The target is sigma-24, an RNA polymerase sigma subunit from Actinomycetes, the kind of protein that directs the polymerase to promoters. Nothing here comes from the bench: a structure-prediction model supplies every pose, and its confidence in the interface decides each outcome.

Target: MKADRQTEAFTAFVRETGTQLHHAAMLLTGDHHLAEDLTQSTYAKVFVHWRRVSTTDSPIAYARTTLLNTFLSHRRLRRNTERPTDDVRQHTRTDDSRPDVDPGARVDLLTALATLPPIDRAVVVLRYWEDRSVAETAADLGLTESVVRTRARRALQRLRPLIDVPERTSP

Starting binder: MEDLEEIFLERKKELVADLVEEYKKSGKNSSEIVEKLERLYRSMSSFFKIISKKNSEEVKEFEEEIKKLIEKYKKEA

Structure prediction before any mutation:
């Protein structure tokens, strides 16, 4: 049963890495169901190449790269299919990024990240979750380093008031 | 919100441990690990100033640990 040994090793890998990849997927997608889909897609791709991946020094690095590339492919597909030139009111397009928030709960970081455009989310995750350099992030996203720095700064600034506790802002 | 600070802090600890382990295995230039640790320190400090609870003791303690690692490897460079 040679396939059972590879399956057992892959299952152990998923157990060992699942929390980290799921957290990254949650940060990218902002939605529990989409994060599960992204994570499952990532592991499916890792599994296809598992015999090779399992012999590398860092199967988790392969999985992380696969996760980000899978997310970027989804972002590219949506951009190509959502290119209406007739007056898309961007300030009114919140249907794909609308977080699911309980009425009595504070906005958490995952919900706040969901309000960002997908590429800005990817910048935050690559820069601060994966600790990739500005140059590496720029190359991965097809952006200049200047744009990465600007998007990162703006994304964090946008996130701050959504996370900050507003008790001190009462009149 | 407490979950997100802890999640990111655990992630940063893992990244630091990975850097140290990579350095030990490769025996590479200690100035390279210093540069990577300094970059990680700056990006994490900027990040936690925005998303962390005010005056998080756990974040501050880990920031000091990274500074100690940086100084340690500078002496080896």
């Amino acid at each position: 049963m040679k396939a059972d040994r590879q399956t057992e090793a892959f299952t152990a890998f998923v157990r060992e890495t699942g929390t980290q990849l799921h957290h990254a997927a949650m940060l990218l997608t902002g939605d529990h169901h989409l994060a599960e889909d992204l994570t499952q897609s990532t592991y499916a791709k890792v599994f296809v190449h598992w015999r090779r991946v399992s012999t590398t020094d860092s199967p988790i690095a392969y999985a992380r790269t696969t996760l980000l590339n899978t997310f970027l492919s989804h972002r590219r597909l949506r951009r190509n299919t959502e290119r209406p030139t007739d007056d898309v009111r961007q300030h009114t397009r919140t249907d794909d990024s609308r977080p699911d928030v309980d009425p009595g709960a504070r906005v958490d970081l995952l919900t706040a990240l969901a309000t960002l455009p997908p590429i800005d989310r990817a910048v935050v995750v690559l820069r601060y979750w994966e600790d990739r350099s500005v140059a590496e992030t720029a190359a991965d996203l097809g952006l200049t380093e200047s744009v990465v720095r600007t998007r990162a700064r703006r994304a964090l600034q946008r996130l701050r008031p959504l996370i900050d506790v507003p008790e001190r802002t009462s009149p | 919100m407490e979950d997100l600070e802890e999640i990111f802090l655990e992630r940063k600890k893992e990244l630091v441990a990975d850097l140290v382990e990579e350095y030990k295995k490769s025996g590479k230039n200690s100035s390279e690990i210093v540069e990577k640790l300094e970059r990680l320190y700056r990006s994490m400090s900027s990040f936690f100033k925005i998303i962390s609870k005010k005056n998080s003791e756990e974040v501050k303690e880990f920031e000091e640990e990274i500074k100690k690692l940086i100084e340690k490897y500078k002496k080896e460079a």

The binder is a 77-residue minibinder, and two of its helices face the target. Helix 1 lays L4, I7 and F8 along a greasy patch that includes the target's L109 and W129. Further along, R11 pairs with the target's E130 and hydrogen-bonds to the backbone of W129, though it also sits near the like-charged R64. L15 rests on the target's D131. On helix 2, R39 and L40 touch the target's S133 and D131, S43 hydrogen-bonds to D131, and F47, I50 and I51 cover Y128, L156, R160 and I163. This design is the first reference.

The first mutant carries I7→V on helix 1. The mutation is predicted to be tolerated, with no real change in either direction, and the reference stays. Before and after, the side chain packs against the target's H23 and W129. Valine is slightly smaller but just as greasy, which probably explains the tie.

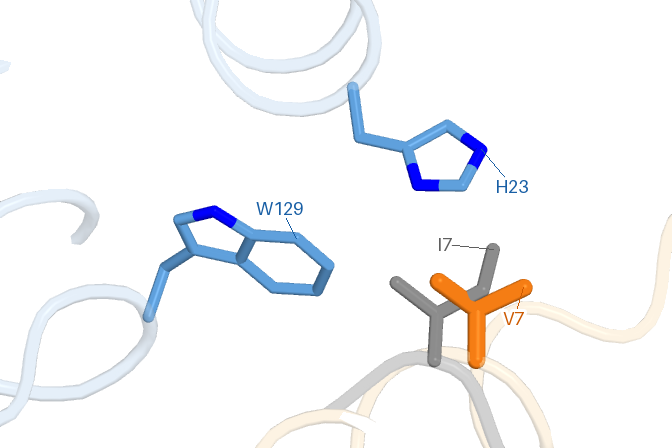
Close-up of I7→V beside the target's H23 and W129, with the old side chain in gray, the new one in orange and the target's residues in blue. Dashes in these pictures mark polar contacts in a single prediction; the text goes by what most predictions agree on, which may be fewer bonds.

The next mutant has E14→N, also on helix 1. It comes out behind in the prediction, so E14 is kept. Glutamate has only a slight contact with the target's Q20; asparagine has no lasting one, and the pose shifts. So small a lost contact does not really explain the drop.

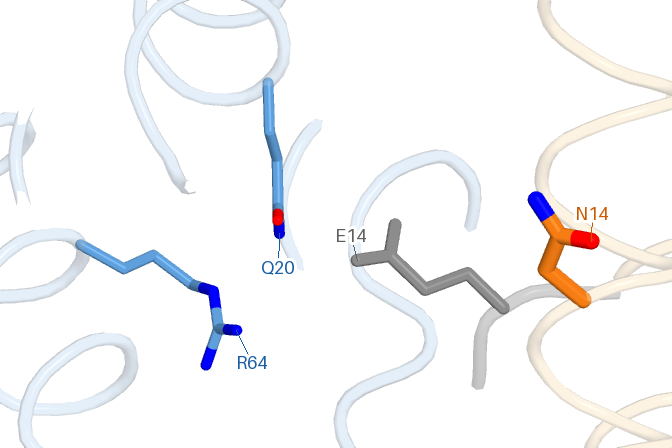
Close-up of E14→N, with the target's Q20 and R64.

Three mutations come together in the next mutant: L4→N, R39→N and L40→M. Predicted affinity falls by a large margin, and the reference is unchanged. In the reference these residues touch the target's L109 and L110, S133, and D131 respectively; the mutant has no pose the model trusts. Polar asparagine is a poor match for the leucines under position 4, which may contribute, but the three effects cannot be separated.

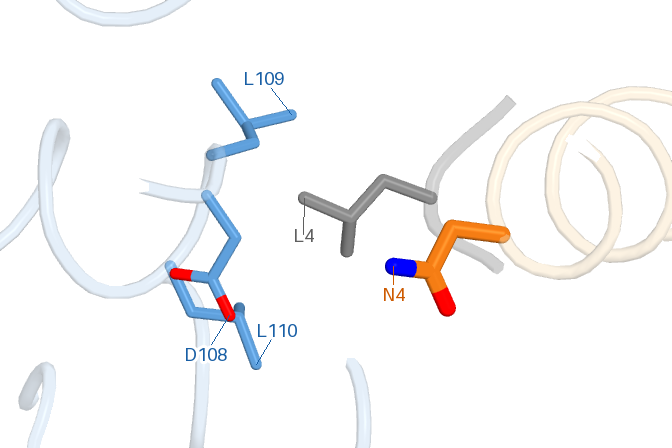
Close-up of L4→N, laid onto the earlier design's pose, with the target's D108, L109 and L110.

F8→T swaps an aromatic ring on helix 1 for a small, partly polar side chain. The mutation is predicted to be damaging, and F8 stays. The phenylalanine packs against the target's L27, L109 and W129, whereas the mutant's placement is too uncertain to read. Threonine is probably too small to fill that greasy site.

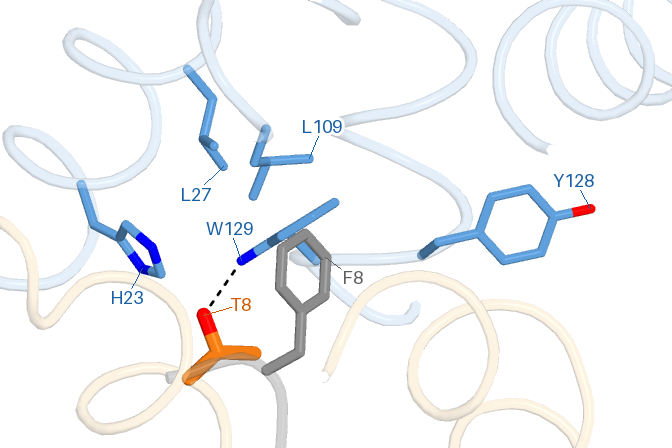
Close-up of F8→T among the target's H23, L27, L109, Y128 and W129.

L15→H puts a polar ring near the middle of helix 1. The modelled interaction gets stronger, and this mutant becomes the reference. The leucine only packs against the target's D131; the histidine keeps that packing and adds a hydrogen bond to the same residue. A polar side chain likely suits an acidic neighbor better than a purely greasy one.

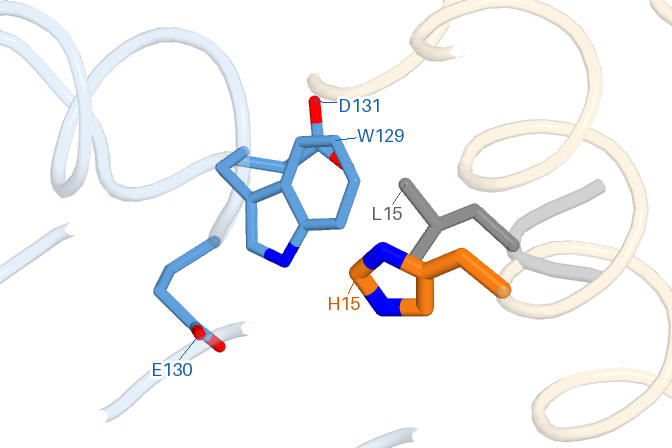
Close-up of L15→H, with the target's W129, E130 and D131.

I51→L, on helix 2, only rearranges the carbons of the side chain. Even so, it comes out far behind in the prediction, and I51 is retained. Isoleucine packs against the target's L156 and I163, while leucine holds no steady contact. On helix 1, I7 also loses the target's L109, and R11 loses its hydrogen bond to the backbone of W129. Since size and greasiness hardly change, the site seems sensitive to side-chain shape.

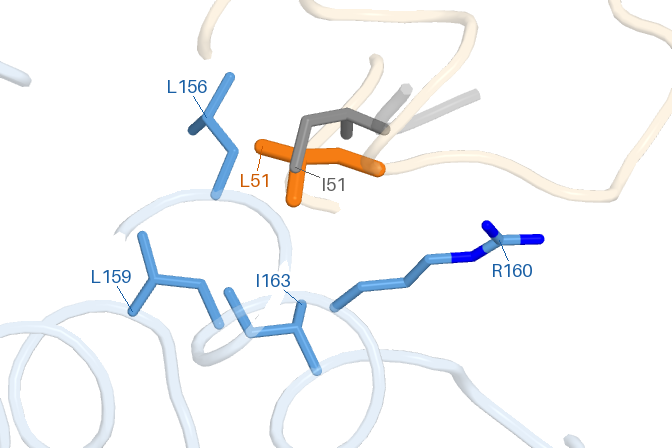
Close-up of I51→L, with the target's L156, L159, R160 and I163.

Another triple mutant combines I7→R, L40→K and I51→T. Together they are predicted to be severely damaging, and none is carried forward. The reference has I7 on the target's L109 and W129, L40 on D131, and I51 on L156 and I163; the mutant gives no reliable pose. Placing a charge at position 7 and a smaller, more polar group at position 51 probably costs greasy contact, but the blame cannot be divided. Nor does a lysine near acidic D131 rescue the set.

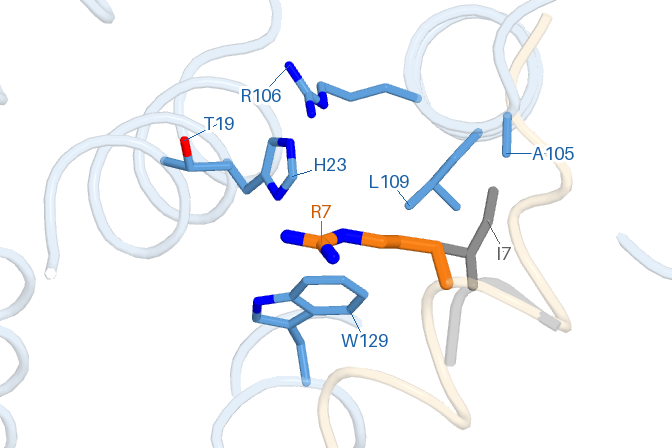
Close-up of I7→R, laid onto the earlier design's pose, with the target's T19, H23, A105, R106, L109 and W129.

I50→L makes the same kind of swap one position before I51. Predicted affinity decreases, and I50 stays. Locally the leucine touches more, adding the target's L159 and R160 to L156. The pose shifts, however: L4 leaves the target's I163, I7 leaves L109 and F8 leaves Y128, while I7 gains H23, F8 gains L27 and K12 gains a hydrogen bond to the backbone of W129. The local gain apparently doesn't pay for the rearrangement.

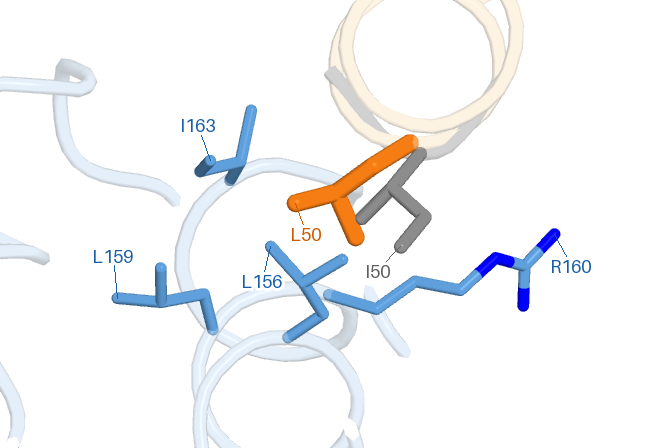
Close-up of I50→L, with the old binder laid onto the new pose and the target's L156, L159, R160 and I163 drawn.

The next mutant joins I7→V to two helix 2 mutations, S43→N and S46→E. The combination is predicted to be advantageous and becomes the reference. V7 keeps the contacts I7 had with the target's L109 and W129. N43 keeps the hydrogen bonds to D131 and to the backbone of R127, adds one to R127 itself and packs on Y128. S46 has only a slight contact with Y128, whereas E46 forms a salt bridge with R127 and a hydrogen bond to Y128. Opposite charges make E46 a plausible contributor, and I7→V alone was neutral in the starting design, but no mutant here isolates either helix 2 mutation.

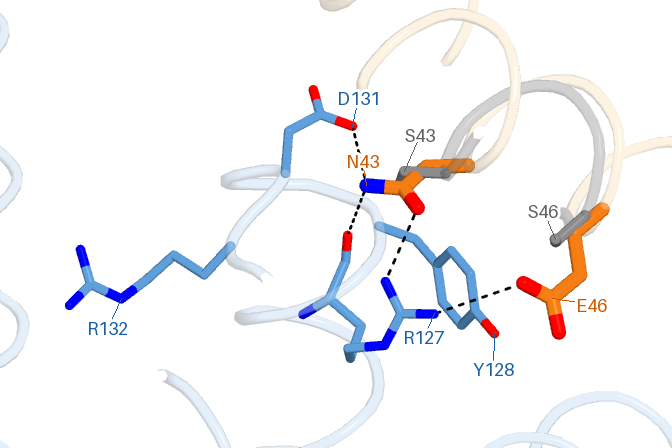
Close-up of S43→N and S46→E, with the target's R127, Y128, D131 and R132.

E46→F then replaces that new acid with a large aromatic ring. Predicted affinity drops sharply, and E46 remains. The phenylalanine packs on the target's Y128 and L156, but the salt bridge with R127 and the hydrogen bond to Y128 are gone. The pose shifts too, and F8, I50 and I51 lose their respective contacts with the target's L109, Q157 and L156. Added greasy contact seems unable to replace the charge pairing.

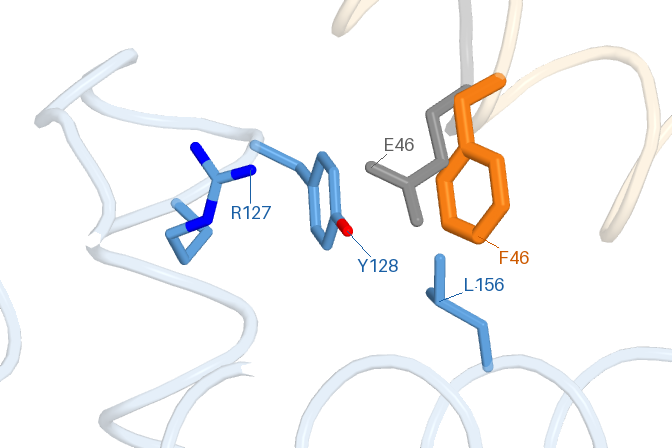
Close-up of E46→F, with the target's R127, Y128 and L156.

R11→W tests an aromatic ring in place of the helix 1 arginine. The modelled interaction gets much weaker, so R11 is kept. Tryptophan still packs on the target's W129 and E130, and it escapes the like charge of R64, but it gives up the salt bridge with E130 and the hydrogen bond to the backbone of W129. With the pose shifted, F47 gains W129, while F8 loses L109, E46 loses its salt bridge with R127 and I50 loses Q157. The likely cost is the missing positive charge opposite E130.

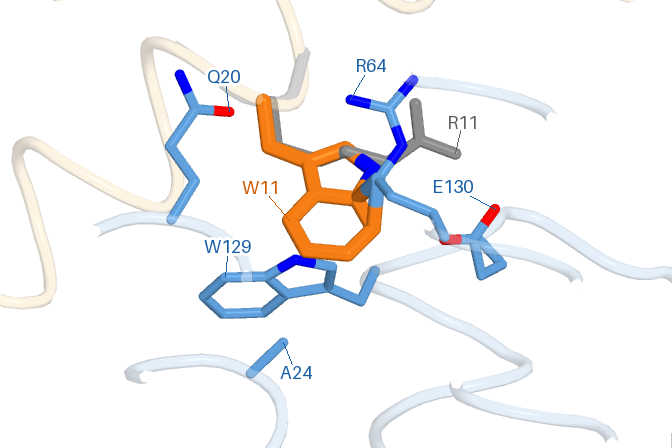
Close-up of R11→W, with the old binder laid onto the new pose and the target's Q20, A24, R64, W129 and E130 drawn.

E22→A, R39→A and N43→G trim three side chains at once. This mutant comes out behind in the prediction, and all three residues stay as they were. E22 loses the target's S58, R39 loses S133, and N43 gives up its hydrogen bonds to R127 and D131, leaving only slight contact with R127 and Y128. K53 also leaves the target's R160 as the pose shifts. Less polar contact fits the decline, though the mutant can't show which loss matters most.

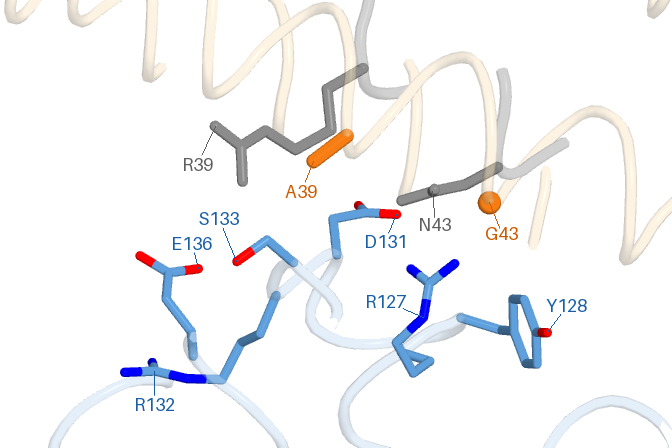
Close-up of N43→G and R39→A, with the target's R127, Y128, D131, R132, S133 and E136.

R11→N returns to the arginine site with a shorter, uncharged polar group. The mutation is predicted to be damaging, and the reference holds. Asparagine packs on the target's W129 but makes neither the salt bridge with E130 nor the hydrogen bond to the W129 backbone. K12 picks up a hydrogen bond to that backbone and packs on D131, while F8 loses L109 and N43 loses its hydrogen bond to D131. Being polar is evidently not enough here; charge and reach probably both count.

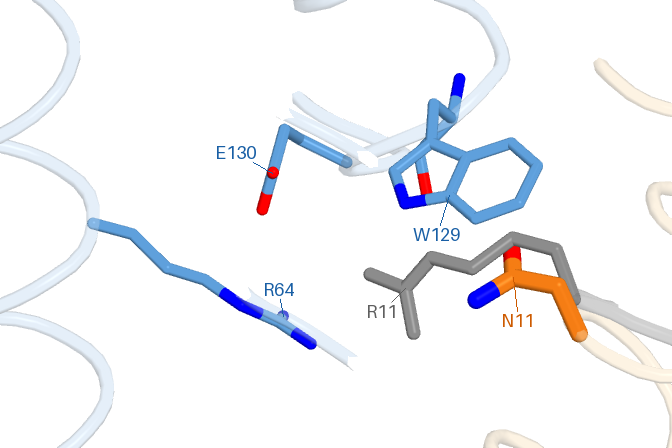
Close-up of R11→N, with the target's R64, W129 and E130.

L4→I changes the side-chain shape near the start of helix 1. Predicted affinity rises, and this mutant becomes the reference. Both residues pack on the target's L109 and I163; isoleucine also reaches D108, while K53 loses R160 at the far end of the binder. The greasy character is preserved, and the extra contact may account for the gain.

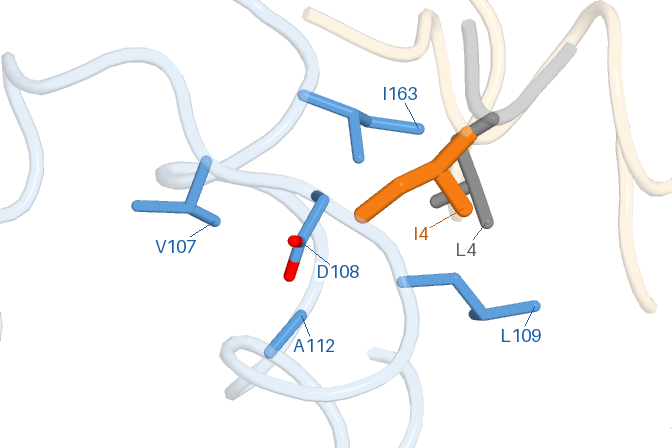
Close-up of L4→I, with the target's V107, D108, L109, A112 and I163.

L40→V, M44→Q and I51→L are made together on helix 2. The set is predicted to be strongly damaging and is not carried forward. V40 still packs on the target's D131, and position 44 has no steady contact before or after. L51 keeps I163 but loses L156 and L159, and on helix 1, M1, I4 and F8 lose R106, D108 and L109 in turn. I51→L was also badly damaging alone in an earlier reference, so it is the leading suspect, though not a proven one.

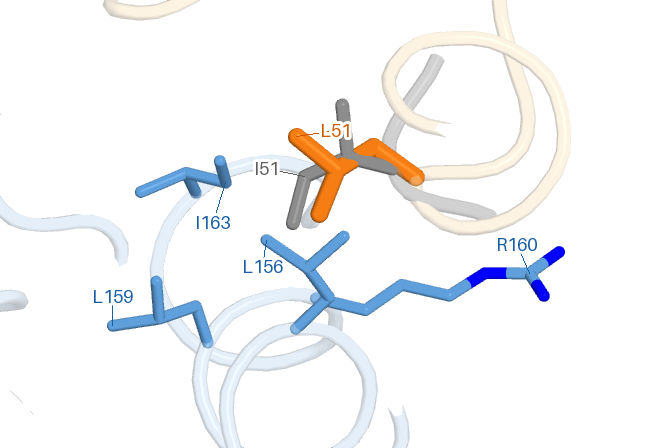
Close-up of I51→L, with the target's L156, L159, R160 and I163.

No later mutant displaces the one with L4→I, so it is the overall best. It differs from the starting design by L4→I, I7→V, L15→H, S43→N and S46→E, and its predicted interface is far stronger.

Final binder: MEDIEEVFLERKKEHVADLVEEYKKSGKNSSEIVEKLERLYRNMSEFFKIISKKNSEEVKEFEEEIKKLIEKYKKEA

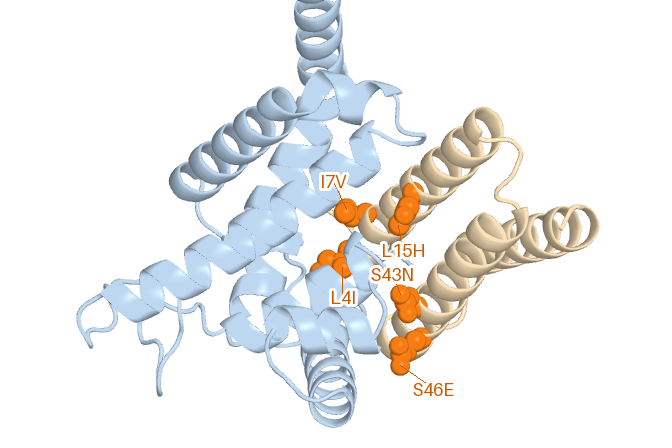
The whole final complex, with the target in pale blue, the binder in pale orange and the side chains that differ from the start shown as orange spheres.

For this target, the predictions favor a greasy core flanked by matched polar contacts. On helix 1, position 4 wants a greasy side chain, with isoleucine ahead of leucine, against the target's L109 and I163. Position 7 accepts isoleucine or valine, and position 8 needs phenylalanine's bulk rather than threonine. On helix 2, isoleucine is favored at both 50 and 51, near the target's L156; even leucine is a poor substitute at either.

Around that core, charge and polarity should match the target. R11 opposite E130 outperforms both tryptophan and asparagine, despite nearby R64. Histidine at 15 suits D131 better than leucine does. Glutamate at 46 pairs with R127 and clearly beats phenylalanine; asparagine at 43 looks helpful beside it, but that gain came as part of a set. E14 is also worth keeping, for reasons the contacts leave unclear. The evidence at 22, 39 and 40 comes only from grouped mutations, so keeping glutamate, arginine and leucine there is the cautious choice. The main things to avoid are polar or shrunken side chains in the greasy core, aromatic rings in place of the charged residues at 11 and 46, and the assumption that more contact at one position makes up for a shifted pose.